# Substitutions in a nanobody against an HMA domain-containing protein

The target is an HMA domain-containing protein from Flavobacteriaceae.

Target sequence: MCFLDLTFQEYFKTNPMKLSLAKIPVQNRFCRKCSSQIKSELLKIQDITNVNLYPTDSLVVFSFIKANELSVALNILTALGYPPQGDRVNAKFISPICSCF

Starting nanobody, numbered sequentially rather than by an antibody scheme: DVQLVESGGGLVQPGGSLRLSCAASGFTISKYKAGWFRQAPGKEREFIGAILPGTRVTYYAVSEKGRFTISRDNSKNTLYLQMNSLRPEDTAVYYCAAHRRISYVSYSEEDYDYWGQGTLVTVSS

This is the structural model for those sequences.
Amino acid sequence: MCFLDLTFQEYFKTNPMKLSLAKIPVQNRFCRKCSSQIKSELLKIQDITNVNLYPTDSLVVFSFIKANELSVALNILTALGYPPQGDRVNAKFISPICSCF
Amino acid sequence: DVQLVESGGGLVQPGGSLRLSCAASGFTISKYKAGWFRQAPGKEREFIGAILPGTRVTYYAVSEKGRFTISRDNSKNTLYLQMNSLRPEDTAVYYCAAHRRISYVSYSEEDYDYWGQGTLVTVSS
């Protein structure tokens, strides 16, 4: 990659290395046992920290730094069977990794 | 044509709660990244958080310490900011804003195309 994205450069000028907190309600349910598996996958993403999962609310929460990290996290969640609520992807046709239900 | 109108500001006691509303007209707010900023007297406008278009995904400046929650009601074309555990330092004019770019995490006011007039929140005993 020969050039940094101008949008990415502009981001760092205005908010260098600031943590952001993401709150992601997902379409499918997961149990407490499956939470550790989902957390493990999200922690593989660079700069993602403080991952907390709330099965009662079908909610995924984490801290991130770079804009693309949120996008990567959303894609990973969808691949695991947890597309974000409101997403056009029909959760009925995606098998979540959690088999507790 | 395009308009954002904030409401729900007022005087509240420390430790109290308040919900701000931002009614959008002339466009469909769920198709935009929409969010909240605030400006305290003598300070620069600061980013609070935003909701991504088409989803219920939100993100926040960590300085909020989890006290604020953003939501959107698509049937009312309205954005909300729920503020809990309010402190005197939360006293500010609160603005809602909207931006069409979906793939860009934005903390800067220059990245938002449409703005409301603001609503004043005063936290004092």
């Amino acid at each position: 990659m020969c050039f940094l994205d101008l949008t990415f450069q502009e981001y760092f000028k205005t908010n260098p290395m600031k943590l952001s907190l993401a709150k992601i309600p997902v379409q499918n349910r997961f149990c407490r046992k499956c939470s550790s598996q989902i957390k493990s996958e999200l922690l593989k993403i660079q700069d993602i920290t403080n991952v907390n999962l709330y099965p009662t609310d079908s909610l995924v929460v984490f801290s991130f730094i770079k804009a693309n990290e949120l996008s990567v996290a959303l894609n990973i969640l969808t691949a695991l069977g947890y597309p974000p609520q409101g997403d056009r992807v029909n959760a009925k046709f995606i098998s979540p990794i959690c088999s507790c239900f | 044509d395009v308009q954002l109108v904030e409401s729900g500001g007022g005087l509240v006691q420390p430790g109290g709660s308040l919900r701000l509303s931002c009614a959008a007209s002339g466009f469909t707010i769920s198709k935009y990244k929409a969010g909240w900023f605030r400006q305290a007297p003598g300070k620069e406008r600061e980013f609070i958080g935003a909701i991504l278009p088409g989803t219920r995904v939100t993100y926040y400046a960590v300085s909020e310490k989890g006290r604020f929650t953003i939501s959107r009601d698509n049937s009312k074309n309205t954005l909300y900011l729920q503020m809990n555990s309010l402190r005197p330092e939360d006293t500010a004019v609160y603005y809602c804003a909207a931006h069409r770019r979906i793939s860009y995490v934005s903390y800067s006011e220059e990245d938002y195309d449409y703005w409301g007039q603001g609503t004043l929140v005063t936290v004092s005993s």

All structures and binding changes here come from a model's prediction for each variant, not from measurement.

## The CDR2 contact surface

The first candidate makes the substitution V57Q in the binder's CDR2, where valine rests against the target's I24 and P84. It is predicted to bind far worse than the starting design, which remains the current lead. The model cannot place the variant reliably. Both of valine's partners are nonpolar, so a longer side chain ending in a polar amide probably suits them poorly.

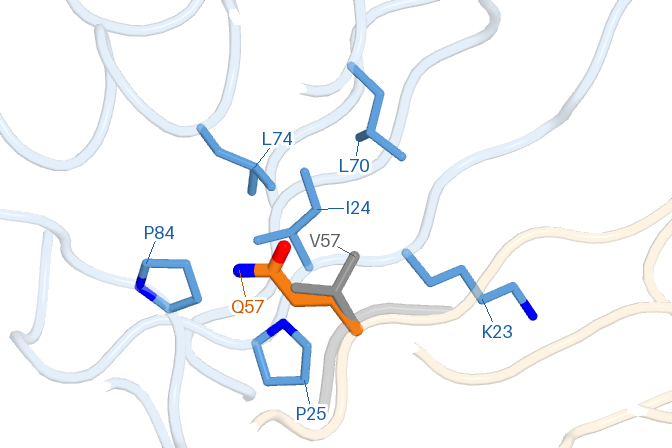
V57Q laid onto the earlier pose near target I24 and P84, with the old side chain gray, the new one orange and target residues blue. Only one of the repeated predictions is pictured each time, with dashes for its possible hydrogen bonds; some don't hold up in repeat predictions, and the text doesn't count them.

Next comes T55I, at a CDR2 threonine that only grazes the target loop of Q85, G86 and D87. Predicted binding is essentially unchanged, and the substitution is not kept. Isoleucine settles against target P84, G86 and D87, and the binder shifts its pose. Closer contact with this loop evidently does not guarantee a gain.

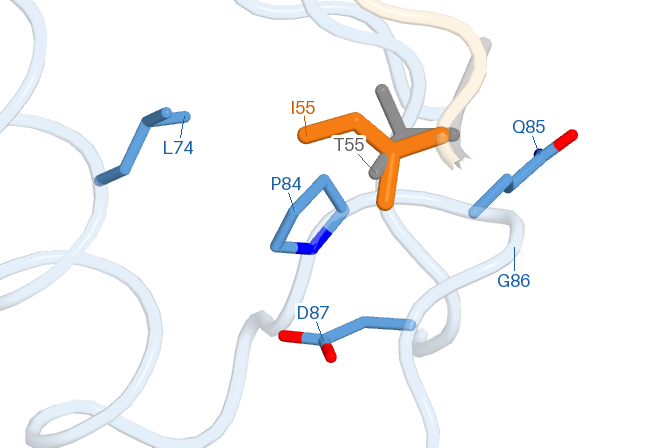
T55I beside target P84, Q85, G86 and D87.

T58F and R101K are tried together. In CDR2, T58 hydrogen-bonds backbone to backbone with target K23, while R101 in CDR3 has no consistent partner. The pair is predicted to impair binding severely and is dropped. No dependable binding arrangement emerges. A bulky ring at the backbone pairing is the likelier cause, though this candidate cannot separate the two substitutions.

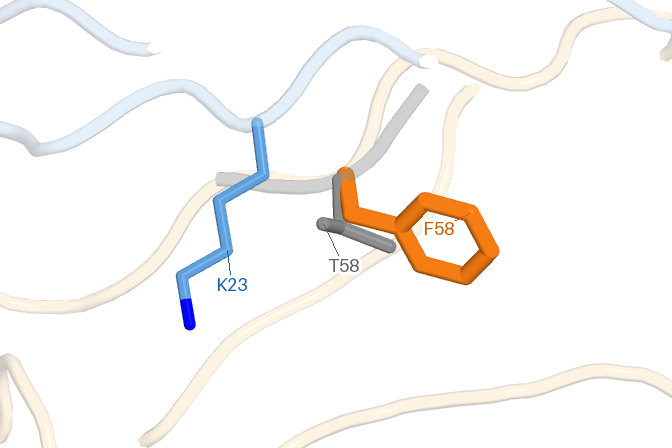
T58F overlaid on the earlier pose, with target K23.

R56L replaces a CDR2 arginine that lies against target P25 and hydrogen-bonds to Q85, both between backbones and through a further link. The modelled interface improves, and this candidate becomes the current lead. In a shifted pose, leucine keeps the backbone bond and the P25 contact, and lies against Q85 in place of the other hydrogen bond. A nonpolar side chain may cover this surface more economically than a flexible, charged one.

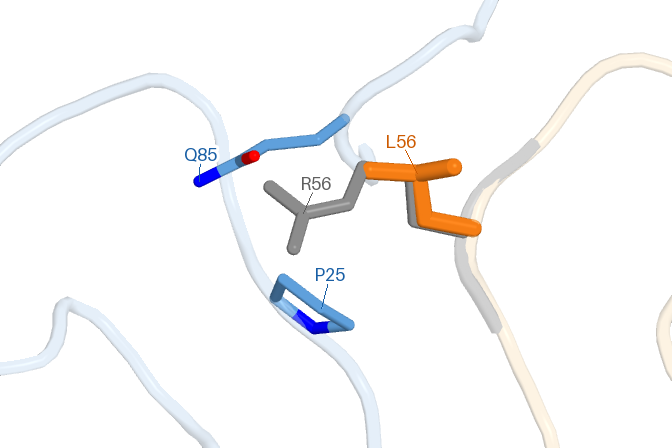
R56L with target P25 and Q85.

## CDR1 at the edge of the interface

The next candidate combines S30R and K33L in the binder's CDR1, where neither original residue holds a lasting contact with the target. Together they are predicted to boost binding, and both join L56 in the current lead. R30 hydrogen-bonds to the backbone of target G86, L33 still has no regular partner, and binder Y107 gains contact with target F64. Arginine's longer reach is a plausible explanation, but an indirect contribution from L33 cannot be excluded.

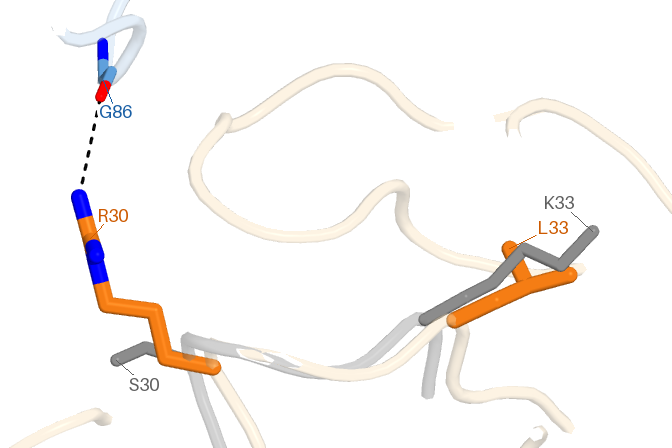
S30R and K33L, shown with target G86.

## Side chains across CDR2 and CDR3

L56G removes the CDR2 side chain that meets target P25 and Q85, at the residue whose backbone bonds to Q85. By the model, this candidate is far less likely to bind than the current lead, so leucine stays. The variant finds no convincing position on the target. Glycine offers no side-chain surface and loosens the backbone, and either effect could unsettle CDR2.

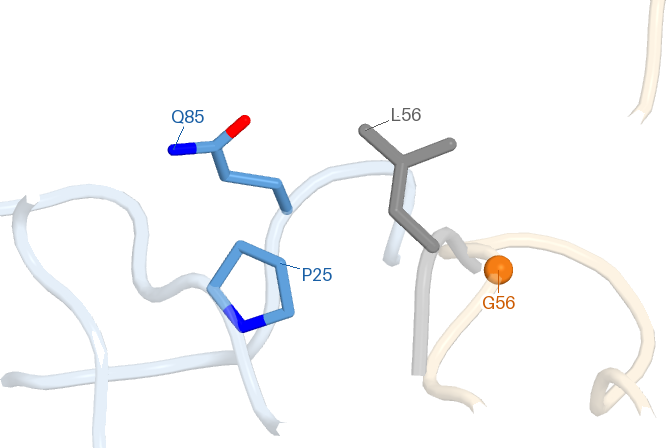
L56G superimposed on the earlier pose beside target P25 and Q85.

In CDR3, Y104F takes the hydroxyl off a tyrosine that does not consistently touch the target. The modelled interface is about as good as before, and the current lead keeps Y104. Phenylalanine finds no regular partner either, suggesting that the hydroxyl matters little here.

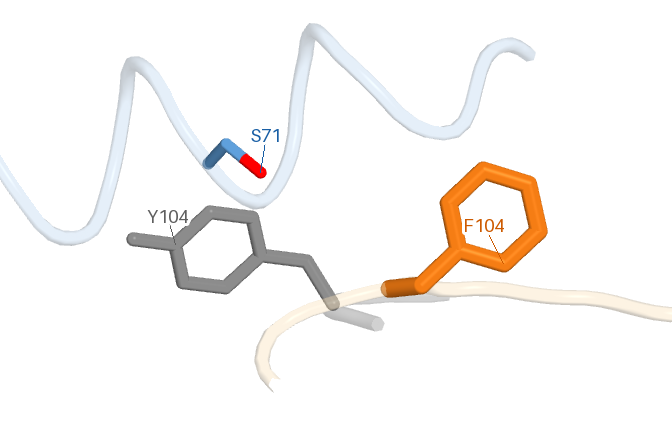
Y104F, shown with target S71.

Y59R and Y104H change two binder tyrosines at once. In the current lead, Y59 of CDR2 sits against target F64 and L70, whereas Y104 has no stable contact. The modelled interface deteriorates sharply, and neither substitution is kept. The binder's placement becomes uncertain. Putting a charge against nonpolar target residues is the more obvious liability, although the histidine may share responsibility.

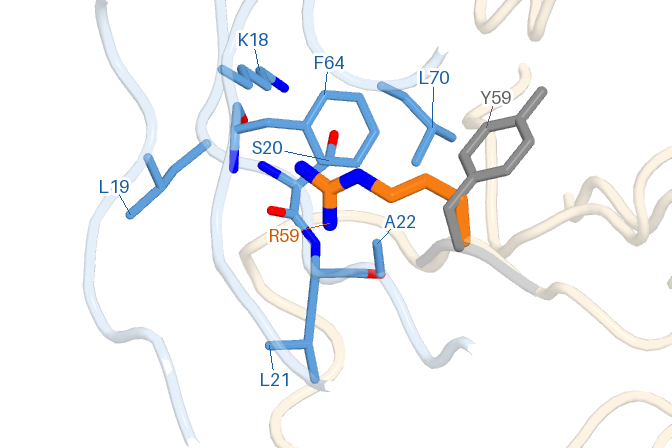
Y59R laid onto the earlier pose among target L21, A22, F64 and L70.

Another pair is L56T with E110F. Binder L56 touches target P25 and Q85 and bonds to the Q85 backbone, while E110 in CDR3 has no persistent contact. The combination is predicted to diminish binding greatly and is set aside. Its pose is too uncertain to read contacts from. Threonine may be too short and polar to stand in for leucine, but the effect of E110F is not isolated.

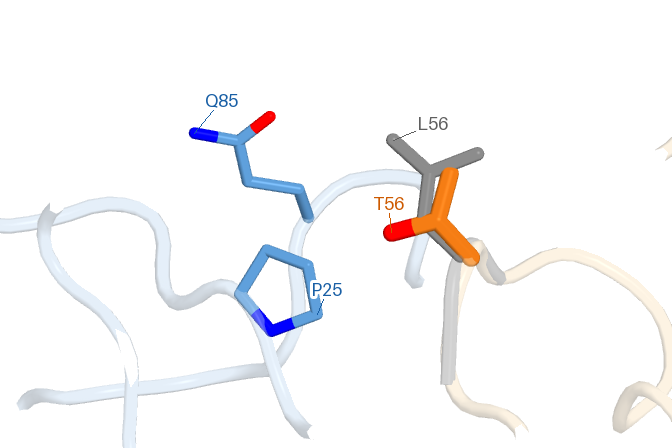
L56T near target P25 and Q85.

L56F puts an aromatic ring in place of the same leucine beside target P25 and Q85. Predicted binding holds level, and the current lead is unchanged. Phenylalanine preserves the backbone bond to Q85 and lies along Q85 and G86, giving up P25. It appears that another large nonpolar side chain can serve here, even with somewhat different partners.

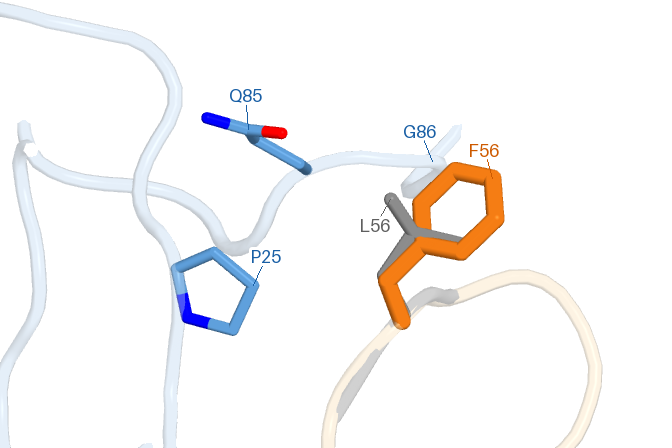
L56F with target P25, Q85 and G86.

Y59H alters only the binder tyrosine that leans on target F64 and L70. The candidate is predicted to bind much worse and goes no further. The model gives no trustworthy arrangement for the complex. Histidine is aromatic but smaller and more polar than tyrosine, so a ring alone seems insufficient for this hydrophobic patch.

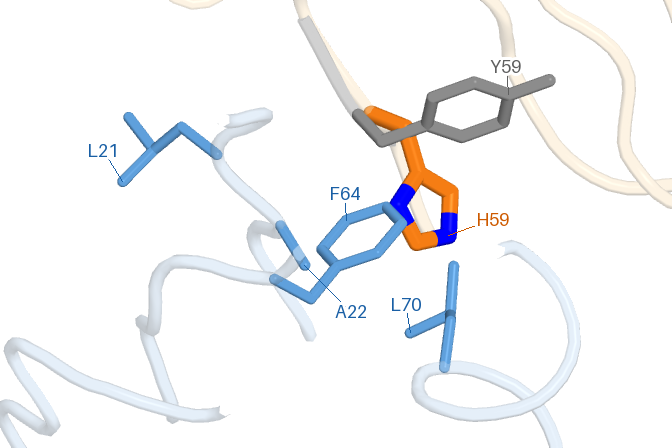
Y59H overlaid on the earlier pose near target L21, A22, F64 and L70.

With L56S, a serine replaces the binder leucine that covers target P25 and Q85. The substitution is predicted to impair binding heavily and is discarded. Serine retains the backbone bond and touches P25, but no longer nestles against Q85. Elsewhere, binder Y59 loses target L70 and binder Y107 loses target F64. Taken with the other variants at 56, this suggests that the backbone bond needs support from a sizeable side chain.

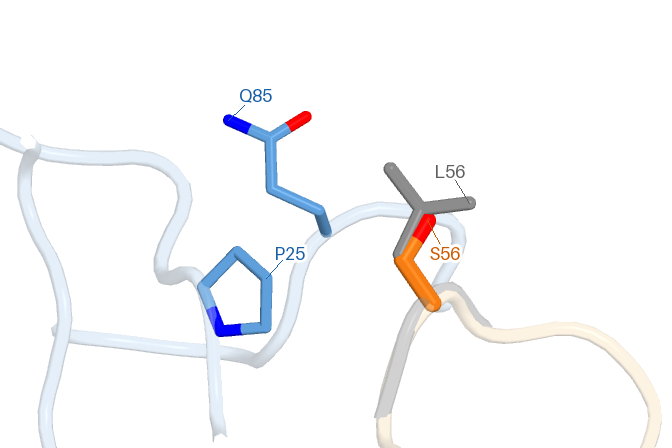
L56S beside target P25 and Q85.

## Contacts with the target's strands and helix

Y59N exchanges the CDR2 ring that contacts target F64 and L70 for a short amide. The model makes this candidate far less likely to bind, and Y59 is retained. No reliable pose is found. Arginine, histidine and asparagine all lack tyrosine's broad hydrophobic face, which is probably what this patch requires.

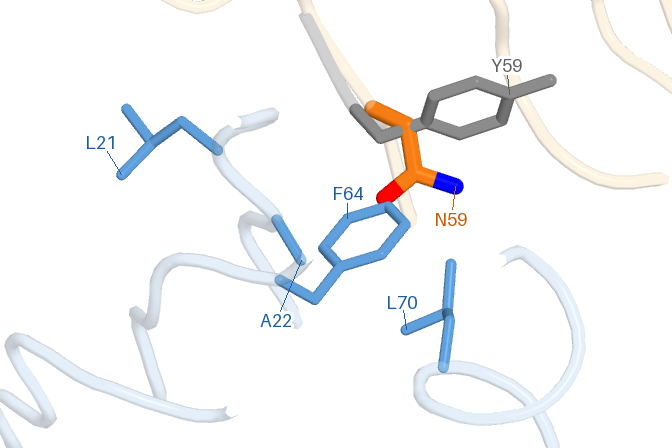
Y59N superimposed on the earlier pose, with target L21, A22, F64 and L70.

V105G strips the side chain from a CDR3 valine that rests on A67 and L70 in a target helix. The modelled interface deteriorates, so valine stays. Glycine only brushes A67 and no longer reaches L70, although binder Y59 picks up target A22. The lost nonpolar contact with the helix likely outweighs that addition.

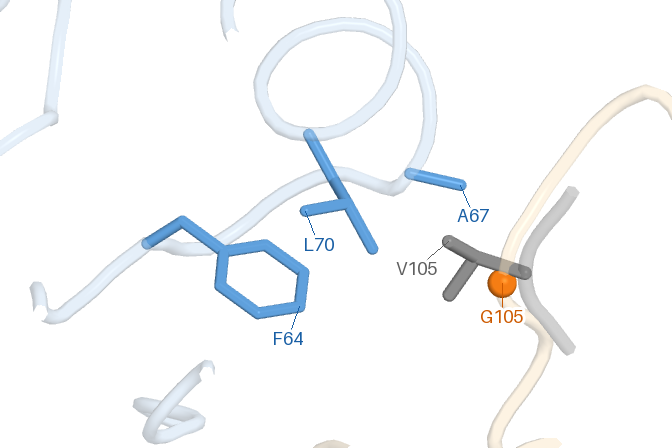
V105G facing target F64, A67 and L70.

T58L changes the CDR2 threonine whose backbone pairs with target K23. It is predicted to diminish binding steeply and is not adopted. The backbone bond survives and binder V105 gains target F64, but binder Y59 parts from target L70 and binder Y107 from F64. Threonine's small, beta-branched side chain favors an extended strand, so leucine may disturb how the neighboring residues are seated.

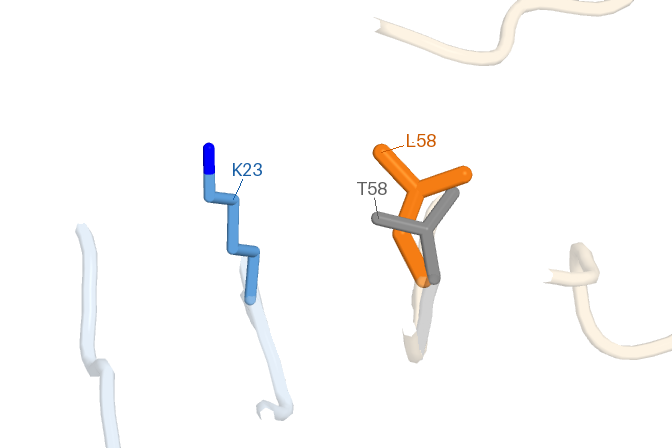
T58L next to target K23.

At the same binder position, T58W puts tryptophan in place of the threonine bonded to the backbone of target K23. This candidate is predicted to bind far worse, leaving the current lead as it is. The model cannot settle on a credible complex. Phenylalanine, leucine and tryptophan are all larger than threonine and lack its hydroxyl and beta branch, and any of those differences could matter.

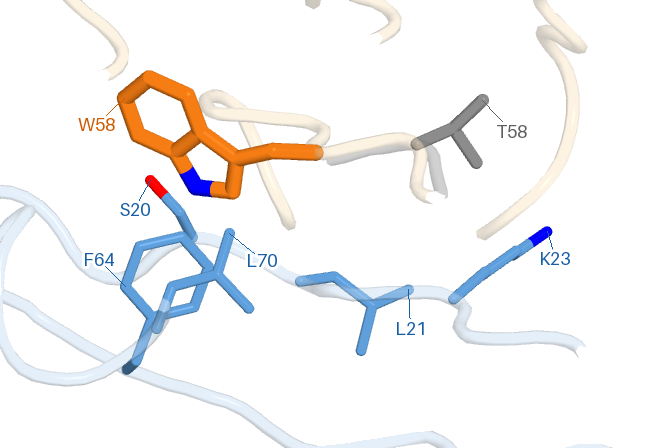
T58W laid onto the earlier pose among target S20, L21, K23, F64 and L70.

G54E and V105T come as a pair. G54 in CDR2 lightly touches target G86 and D87, and V105 in CDR3 meets target A67 and L70. The candidate is less likely to bind, by the model, and is not carried forward. E54 skims G86, while T105 keeps A67 but loses L70. Binder Y59 and Y107 also lose target L70 and F64, respectively. A hydroxyl may suit the nonpolar helix surface poorly, or glutamate may be unwelcome near the acidic D87; the two effects are not separated.

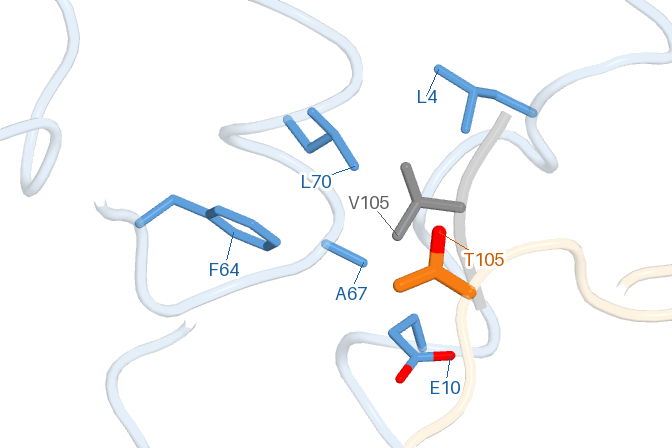
V105T near target F64, A67 and L70.

## CDR3 and the target's N-terminal region

S108G trims a CDR3 serine with no sustained target contact. Predicted binding stays about the same, and the current lead keeps its serine. Glycine likewise has no steady partner, so this side chain probably contributes little to the interface.

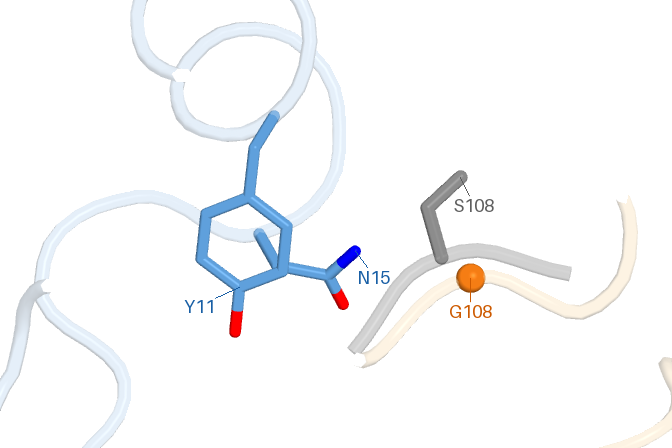
S108G, shown with target Y11 and N15.

Y107G removes a CDR3 ring that lies against target S20 and F64, along with its hydrogen bond to the backbone of target I65. The substitution is predicted to improve binding and enters the current lead. Glycine makes only glancing contact with target M17, but binder Y59 gains target A22 and binder V62 gains target L21. Removing the ring may let the binder sit closer along the target strand, repaying the contacts given up.

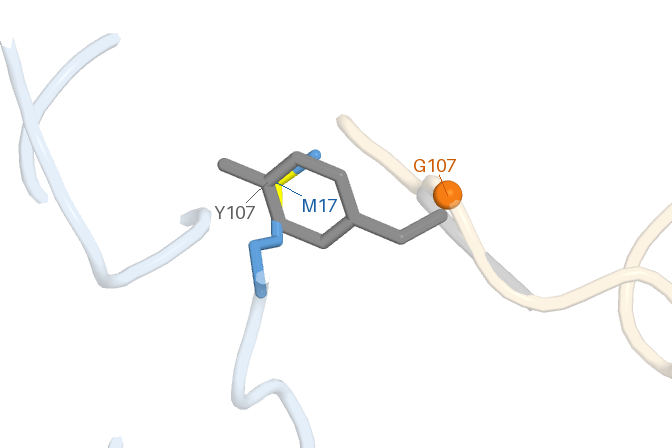
Y107G with the old binder laid onto the new pose, near target M17.

## The whole interface

The best design overall carries S30R, K33L, R56L and Y107G. It is predicted to bind far better than the starting nanobody, and the model is confident in its interface.

Final sequence: DVQLVESGGGLVQPGGSLRLSCAASGFTIRKYLAGWFRQAPGKEREFIGAILPGTLVTYYAVSEKGRFTISRDNSKNTLYLQMNSLRPEDTAVYYCAAHRRISYVSGSEEDYDYWGQGTLVTVSS

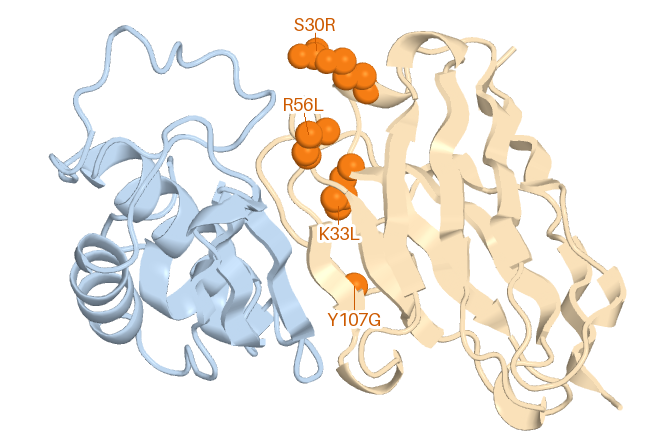
The final complex, with the target pale blue, the binder pale orange and side chains that differ from the start as orange spheres.

The predictions favor a binder whose CDR2 and adjoining framework pair with the target's backbone. Binder T58, Y60 and V62 bond to target K23, L21 and L19, respectively, and binder L56 bonds to target Q85. Largely nonpolar contacts surround this pairing: binder V57 meets target I24 and P84, binder Y59 spans target M17, A22, F64 and L70, and binder V105 covers target A67 and L70.

On the binder, the model prefers a large hydrophobic side chain at 56, with leucine and phenylalanine about equal. Among the residues tried, it favors valine at 57 and 105, the compact threonine at 58 and tyrosine's broad ring at 59. Glycine is preferred to tyrosine at 107, and R30 and L33 are favored as a pair.

The predictions argue against small residues at 56, glutamine at 57, bulky hydrophobic residues at 58, smaller polar residues or probably a charge at 59, and loss of the nonpolar side chain at 105. They suggest judging each side chain by how well it lets the paired backbones and their neighbors fit, as well as by what it touches itself.